# Shaping a minibinder for a streptococcal MerR family regulator

The target is a MerR family transcriptional regulator from Streptococcus, or possibly one domain of it.

Target sequence: MSYTIKETSKRTGLTLHTIRHYCDLDLIPSLQRDENNNRIFDEASIHWLYAIKFLRQSQMSLKEIRQFFEKYQYDPTKSSDRKKLLQKAIQVSDEKLQQTIQEHDRLKHELEAYLDNVDCEKNKEI

Starting binder: SDLSDEELDEAIEFLERVKRAFAANKDSLKQAMEEHSEDGAEAGERAERFFMSMFRAGGLDLDVLRLEREQRRRRRQ

Structure prediction before any mutation:
């Protein structure tokens, strides 16, 4: 789904001027243009603009944001070792999450069974 | 690996600043949600997840980077 700059302004709460400024600084990595050379924003662009908005509100400069993005996010071909580290950590985290969910569900079930017995005893008094 | 010790520290600090920035705005937007449009806090949460996922896809997950830093410290001992 694509959005005009006016629609993007409504979605993000940023002014048209601010959005154009960010585009001119090449801060929107997935920015596209239509056949009339008008900027087209997609959902990824909208989310990216929200991120920049919040980082700016926390007094991070546009220069810092741009420099970090260019240095660390831009080059996917250099990321193979980092990708492997991420994949390993996600697998470990996923296993811990699943174990935590199972424990939560078991405890929740025990509590619900207890509460049903208490409710049942109260209803018998009625 | 691709990151020097200094670059690893820089990446961790930057991502921690990002998380703090979204946390600070999340509290403000939570109050505003009761007064404002439906787009506020949910959009902020989606934007944070999207922004962080862009860096995770490049291998920059904060928890992974912290683990790597700890492993480097142990190798130097």
């Amino acid at each position: 789904m694509s959005y005009t700059i006016k629609e993007t302004s409504k979605r993000t709460g940023l002014t048209l001027h601010t959005i154009r400024h960010y585009c001119d600084l090449d801060l929107i990595p997935s920015l596209q243009r239509d056949e009339n050379n008008n900027r087209i924003f997609d959902e990824a662009s909208i989310h990216w603009l929200y991120a920049i908005k919040f980082l700016r509100q926390s007094q991070m400069s546009l220069k810092e944001i741009r420099q970090f993005f260019e240095k660390y996010q831009y080059d996917p071909t250099k990321s193979s070792d980092r990708k492997k580290l991420l994949q390993k950590a996600i697998q470990v985290s996923d296993e811990k999450l699943q174990q935590t969910i199972q424990e939560h569900d078991r405890l929740k079930h025990e509590l619900e069974a207890y509460l049903d017995n208490v409710d049942c005893e109260k209803n018998k008094e009625i | 690996s691709d990151l020097s010790d200094e670059e690893l520290d820089e990446a961790i600090e930057f991502l921690e600043r990002v998380k703090r920035a979204f946390a600070a705005n999340k509290d403000s937007l939570k109050q505003a949600m009761e007064e404002h449009s439906e787009d506020g806090a949910e959009a902020g949460e989606r934007a944070e997840r999207f922004f962080m996922s862009m860096f995770r896809a490049g291998g920059l997950d904060l928890d992974v980077l912290r683990l790597e830093r700890e492993q480097r410290r142990r190798r130097r001992q």

All structures here are computer models, and every effect on binding is predicted from them, not measured.

## 1. G44V+Q71E

G44V+Q71E increases predicted affinity over the starting binder and becomes the best design so far. In binder helix 2, G44 only grazes target F54, whereas valine supplies a hydrophobic side chain that rests against the ring. In helix 3, Q71 has no steady partner, but E71 forms a salt bridge with target K88. Either gain could explain the result, and this variant cannot separate them.

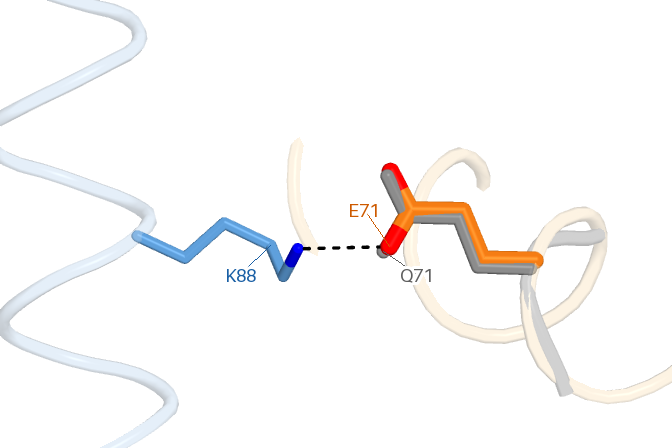
Binder Q71E beside target K88, with the old binder overlaid on the new pose; old side chains are gray, new ones orange and target residues blue. Dashes in these pictures mark polar contacts in a single prediction; only those that persist from model to model count as bonds in the text.

## 2. F14L+F50Q+E71Q

F14L+F50Q+E71Q ranks far lower than the best design so far and is dropped. The variant cannot be placed reliably on the target, so we reason from the old contacts. Binder F14, in helix 1, lies against target M60 and F68, and binder F50, in helix 2, against target A44, H47 and W48. Removing both rings probably costs hydrophobic contact, while E71Q removes the charge that pairs with target K88.

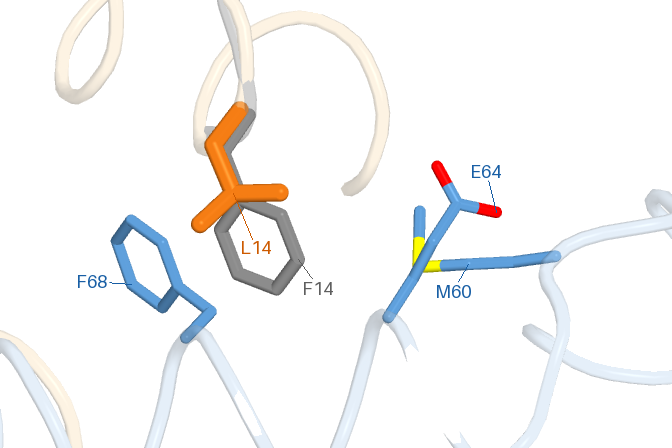
Binder F14L overlaid on the earlier pose, near target M60, E64 and F68.

## 3. V18K+F51Y+E68R

Predicted affinity decreases sharply with V18K+F51Y+E68R, which is not kept. Its modelled position is uncertain, but the earlier structure suggests several problems. V18K puts a charge where helix 1 meets target L55. F51Y, in helix 2, adds a hydroxyl among target W48, A51 and L55. E68R reverses a helix 3 charge that had formed a salt bridge with target K88.

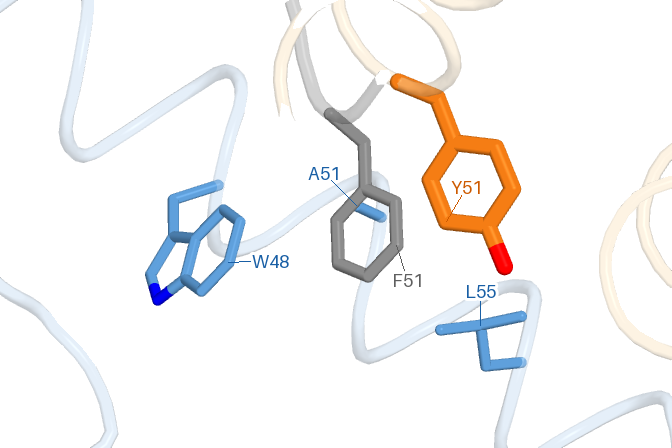
Binder F51Y superimposed on the earlier pose, with target W48, A51 and L55.

## 4. R17K+A57Y+E68L

R17K+A57Y+E68L is predicted to be very harmful and is discarded. No dependable complex emerges. Beforehand, binder R17 in helix 1 pairs with target E64, and binder E68 with target K88. Lysine keeps the first charge with less reach, and leucine removes the second. Tyrosine may also be too bulky at binder position 57 in helix 2, where alanine just brushes target Y74 and L86.

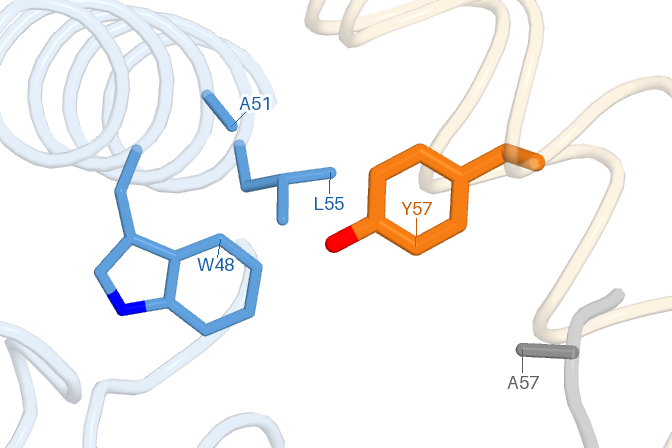
Binder A57Y placed on the earlier pose, with target W48, A51 and L55 drawn.

## 5. D2M+F51M

With D2M+F51M the design ranks lower, so the best design so far stands. Binder D2, in the opening loop, touches target K84 and shares a backbone hydrogen bond with target D81; M2 has no lasting contact. Binder M51 still meets target W48, A51 and L55, as phenylalanine did. The detached loop is a plausible cause, although contacts also shift elsewhere.

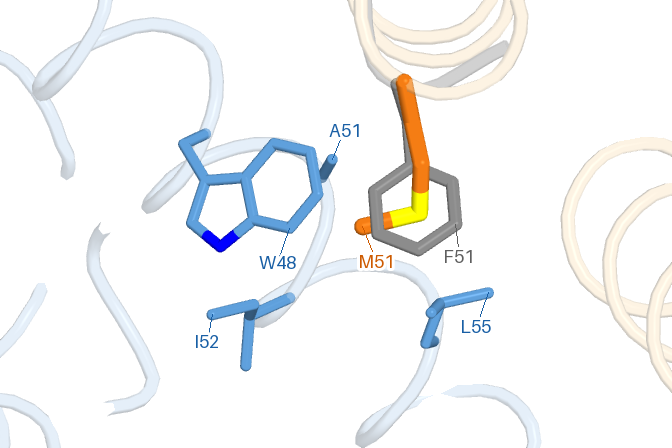
Binder F51M among target W48, A51, I52 and L55.

## 6. D2Q+E10L+V18F

D2Q+E10L+V18F greatly decreases predicted affinity and is set aside. The new contacts are too uncertain to read. In the earlier complex, binder E10 in helix 1 makes a salt bridge to target K71 and a hydrogen bond to target Y72, neither of which a leucine side chain can supply. V18F may crowd target L55, and D2Q may disturb the loop beside target D81.

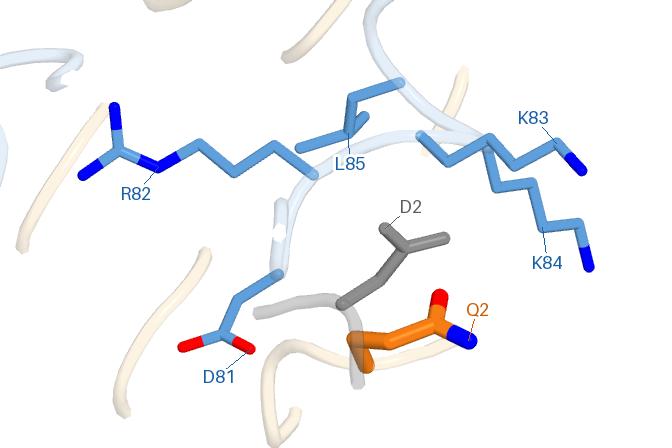
Binder D2Q overlaid on the earlier pose, beside target D81 through L85.

## 7. A11V+V18A+M54Q

A11V+V18A+M54Q ranks higher and is carried forward. In helix 1, binder V11 keeps alanine's contact with target F68 and also reaches target Y72, while binder A18 largely withdraws from target L55. In helix 2, Q54 lies against target W48 as methionine did, and binder F51 gains target F69. Better filling of this aromatic surface may account for the improvement, perhaps helped by the room freed at position 18.

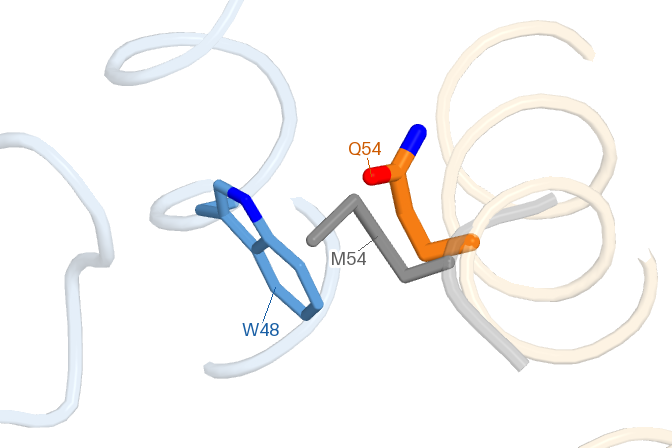
Binder M54Q next to target W48.

## 8. E10A+F22N+L29F

A large decrease in predicted affinity follows E10A+F22N+L29F, and none of these mutations is retained. The binder's placement becomes unreliable. E10A removes the carboxylate that engages target K71 and Y72. Further along helix 1, F22N puts a small polar group where a ring had covered target A51, F54 and L55. Both look costly. Binder L29 had no steady contact, so its role is unclear.

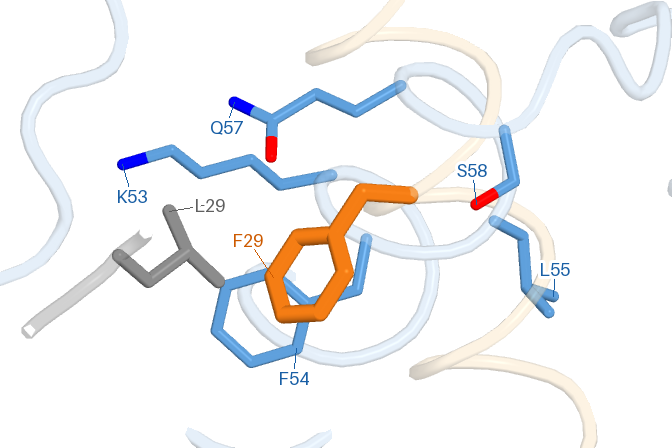
Binder L29F superimposed on the earlier pose, with target K53, F54, L55, Q57 and S58.

## 9. S28R+M33G

S28R+M33G is predicted to be helpful and gives the new best design so far. Binder S28 in helix 1 makes no stable contact, but the longer arginine donates a hydrogen bond to target Q57. Binder loop position 33 has no steady partner as either methionine or glycine. The added hydrogen bond is the simplest explanation, though a more flexible loop could contribute.

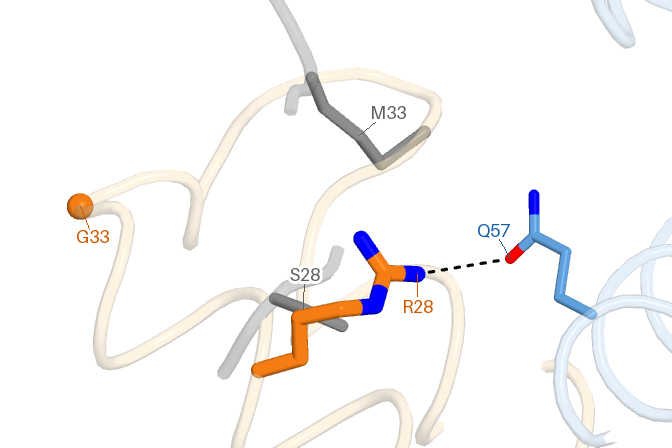
Binder S28R+M33G and target Q57, with the old binder overlaid on the new pose.

## 10. E10R+A47G

The variant E10R+A47G ranks much lower and is left behind. Binder R10 touches target F68 but gives up glutamate's bonds to target K71 and Y72; a positive side chain cannot form a salt bridge with lysine. In helix 2, A47 had nestled against target Y50, A51 and F54, whereas glycine makes only glancing contact. Losing even a methyl group may matter in so close a fit.

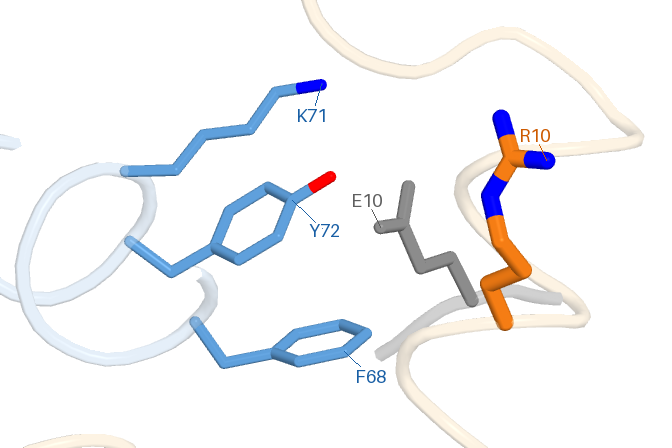
Binder E10R with target F68, K71 and Y72.

## 11. E38D+F51M+A57E

Predicted affinity increases with E38D+F51M+A57E, and all three mutations are kept. Binder A57 had scarcely reached target L86, but E57 lies along target R82, making a salt bridge and a backbone hydrogen bond as binder G58 and L60 release that arginine. Binder loop residue D38 preserves a backbone hydrogen bond to target Y50. Binder M51 retains target W48 and A51 but loses L55 and F69.

F51M also appeared in the lower-ranking variant 5, so being carried forward does not prove it helpful. The new charge pair is the likelier source of the gain.

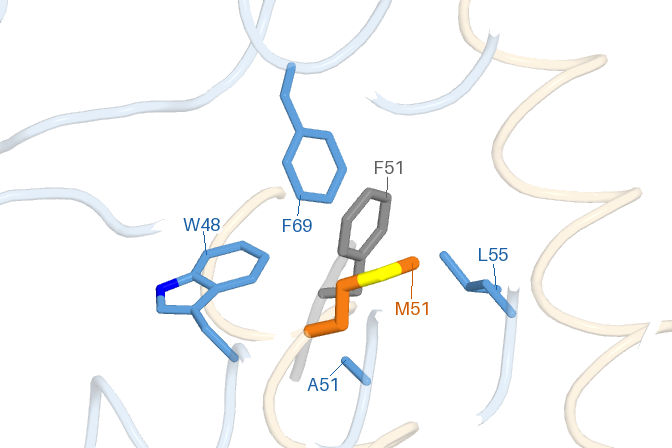
Binder F51M with target W48, A51, L55 and F69.

## 12. D39Y+F55Y+R74G

D39Y+F55Y+R74G is predicted to be harmful and is not adopted. Binder loop residue 39 trades its salt bridge with target K53 for contacts with target T12, G13 and the K10 backbone. In helix 2, Y55 stays against target W48, F68, F69 and Y72 but loses Q73. Position 74 in helix 3 has no steady contact either way. The cost may come from the broken charge pair or from a hydroxyl in hydrophobic surroundings.

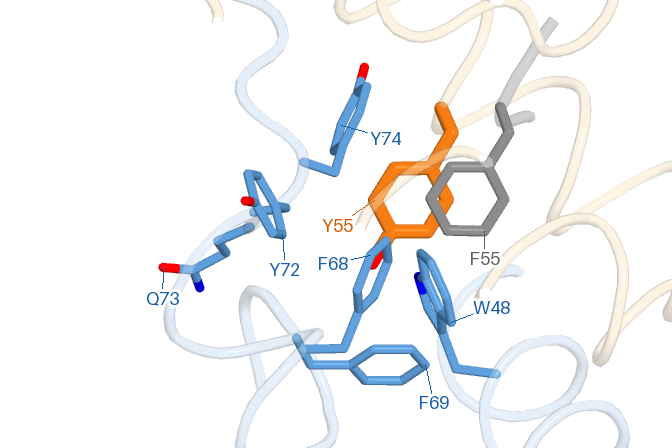
Binder F55Y among target W48, F68, F69, Y72, Q73 and Y74.

## 13. L3Y+A18L+A43Y

L3Y+A18L+A43Y ranks far below the best design so far, which stays in place. The local contacts do not explain this: binder Y3 in the opening loop meets target Y72, binder L18 meets target L55 and M60, and Y43 in helix 2 keeps target F54. Elsewhere, however, binder E7 loses its salt bridge to target K71. The larger side chains may shift helix 1 out of its preferred position.

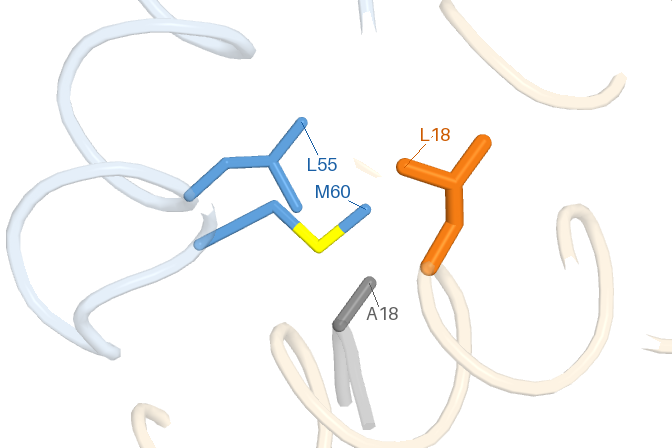
Binder A18L beside target L55 and M60.

## 14. E10I+F50Y+L67H

For E10I+F50Y+L67H, predicted affinity decreases steeply, and the variant is dropped. Binder I10 only skims target Y72, without glutamate's salt bridge or hydrogen bond. Binder Y50 keeps phenylalanine's neighbors, and position 67 in helix 3 remains marginal to the interface. E10I is the leading suspect, since variants with leucine, alanine or arginine there also rank far lower, though always alongside other mutations.

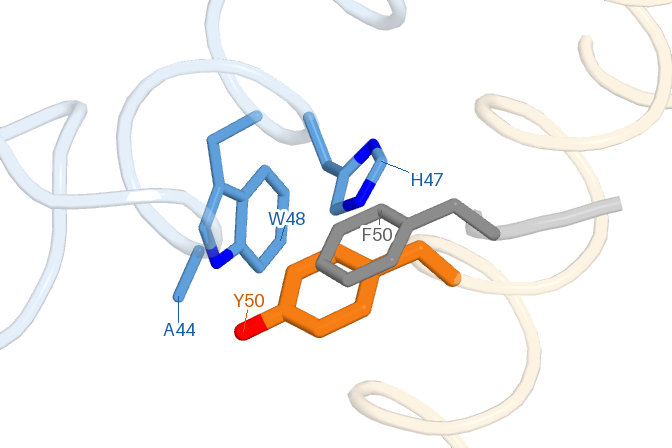
Binder F50Y against target A44, H47 and W48.

## 15. R17Q+D39E+R74K

R17Q+D39E+R74K is predicted to be harmless, ranking about level with the best design so far without replacing it. Binder E39 preserves the salt bridge to target K53, and binder K74, like arginine, has no steady partner. Binder Q17 gives up the salt bridge to target E64 but touches target M60. This suggests that some charge pairs can be exchanged for other contacts.

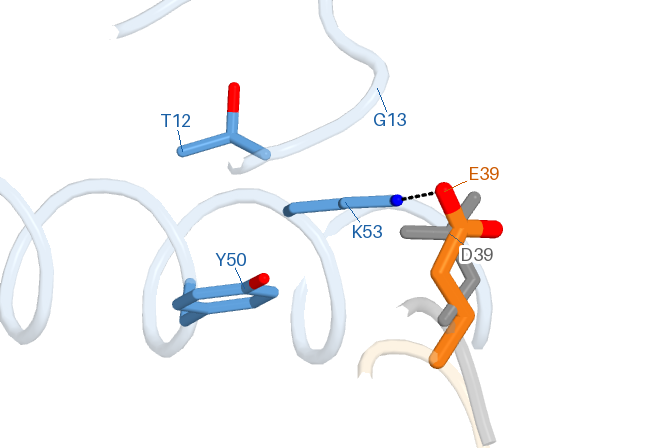
Binder D39E near target T12, G13, Y50 and K53.

## 16. D38A+E57D+G58A

D38A+E57D+G58A decreases predicted affinity and is not carried forward. Binder A38 loses the backbone hydrogen bond to target Y50. The shorter binder D57 keeps the salt bridge to target R82, but not the close packing or backbone hydrogen bond, so reach may matter as well as charge. In helix 2, A58 makes firmer contact with target Y74, apparently too little to compensate.

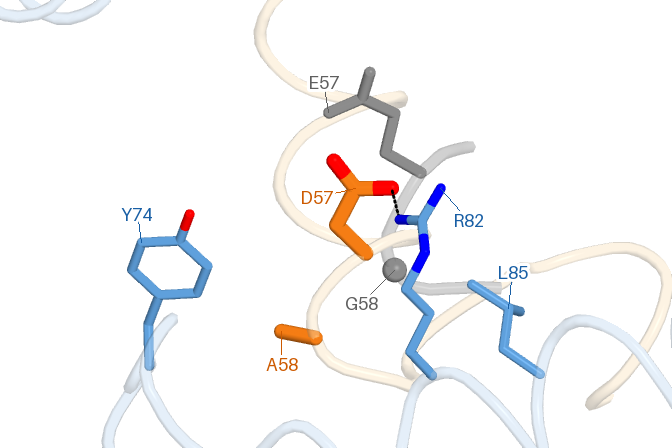
Binder E57D+G58A with target Y74, R82 and L85.

## 17. F14Y+G58Q

The pair F14Y+G58Q ranks lower and is discarded. Binder F14 had been surrounded by target M60, E64, I65, F68 and F69; tyrosine retains only F68. Its hydroxyl probably suits this largely hydrophobic pocket poorly. Binder Q58 reaches target Q73, where glycine only grazed target Y74, but its effect cannot be separated.

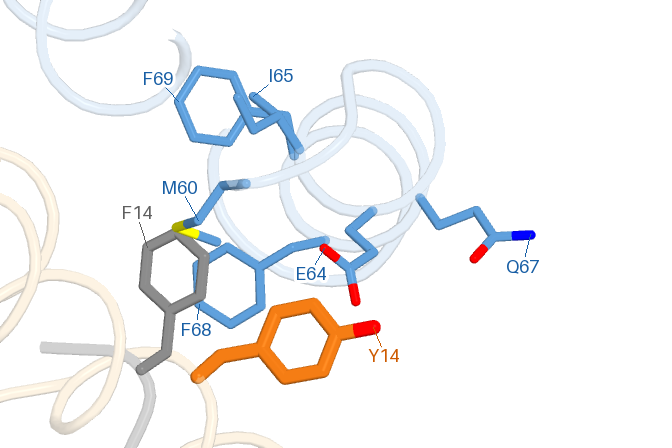
Binder F14Y with target M60, E64, I65, Q67, F68 and F69.

## 18. D38P+D39P+F50Q

Predicted affinity decreases with D38P+D39P+F50Q, leaving the best design so far unchanged. The binder loop loses its backbone hydrogen bond to target Y50 and its salt bridge to target K53, although P39 now rests on that tyrosine. Proline has neither a charge nor a backbone NH, and it restricts loop shape, which could explain these losses. Binder Q50 still meets target A44, H47 and W48, but with a more polar surface.

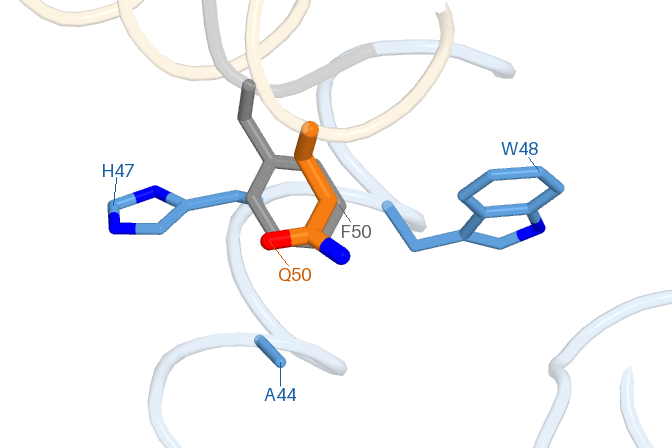
Binder F50Q beside target A44, H47 and W48.

## 19. A18W+Q54A+E57W

A18W+Q54A+E57W is predicted to be strongly harmful and is not kept. Binder W57 forfeits glutamate's interactions with target R82, while binder A54 still touches target W48. Binder W18 spreads across target L55, M60, I65 and F68, yet binder F14 loses target M60 and binder E7 loses target K71. As in variant 13, bulk at position 18 may win local contact at the expense of the rest of helix 1.

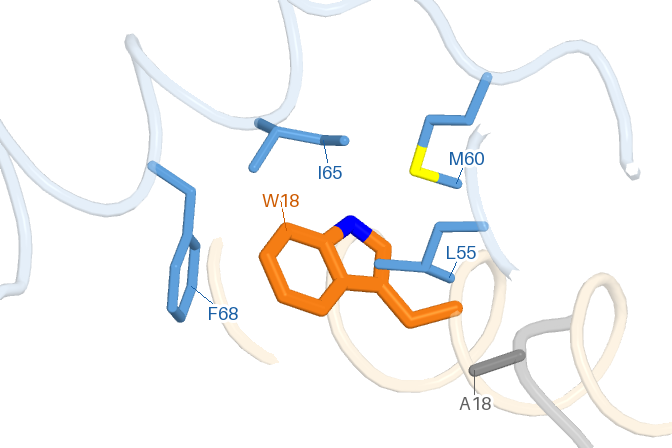
Binder A18W among target L55, M60, I65 and F68.

## The resulting design

The best design overall is variant 11, which ranks far higher than the start and has a confidently modelled interface. It carries A11V+V18A+S28R+M33G+E38D+G44V+F51M+M54Q+A57E+Q71E.

Final binder: SDLSDEELDEVIEFLERAKRAFAANKDRLKQAGEEHSDDGAEAVERAERFMMSQFREGGLDLDVLRLEREERRRRRQ

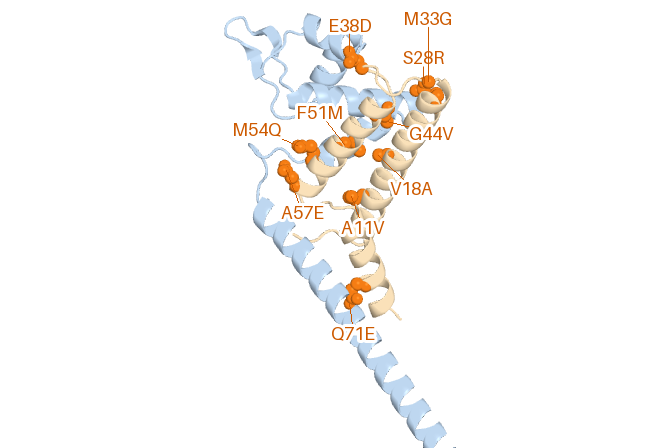
The final complex, with the target pale blue, the binder pale orange and side chains that differ from the start as orange spheres.

## What this target wants from a binder

Every variant combines mutations, so preferences at single positions are inferences.

The predictions favor a hydrophobic center built from binder helices 1 and 2. Phenylalanines at 14 and 55 cover the surface around target F68 and F69, binder F22 meets target F54 and L55, and binder F50 meets target H47 and W48. Smaller binder residues complete the fit: valine at 11 and 44, and alanine at 18, 43 and 47. Position 51 accommodates phenylalanine or methionine.

Around this center, they favor acidic side chains facing the target's positive charges: binder E10, with E7, at target K71, binder E57 at target R82, and aspartate or glutamate at binder 39 for target K53. Binder R28 adds a hydrogen bond to target Q57. The salt bridge first made by binder E71 is not among the final contacts, so its value is less certain.

The predictions disfavor replacing binder E10, putting large or charged residues at 18, placing aromatics at 57, and stiffening positions 38 and 39 with proline. They also disfavor making the interface phenylalanines more polar, even by the single hydroxyl of tyrosine.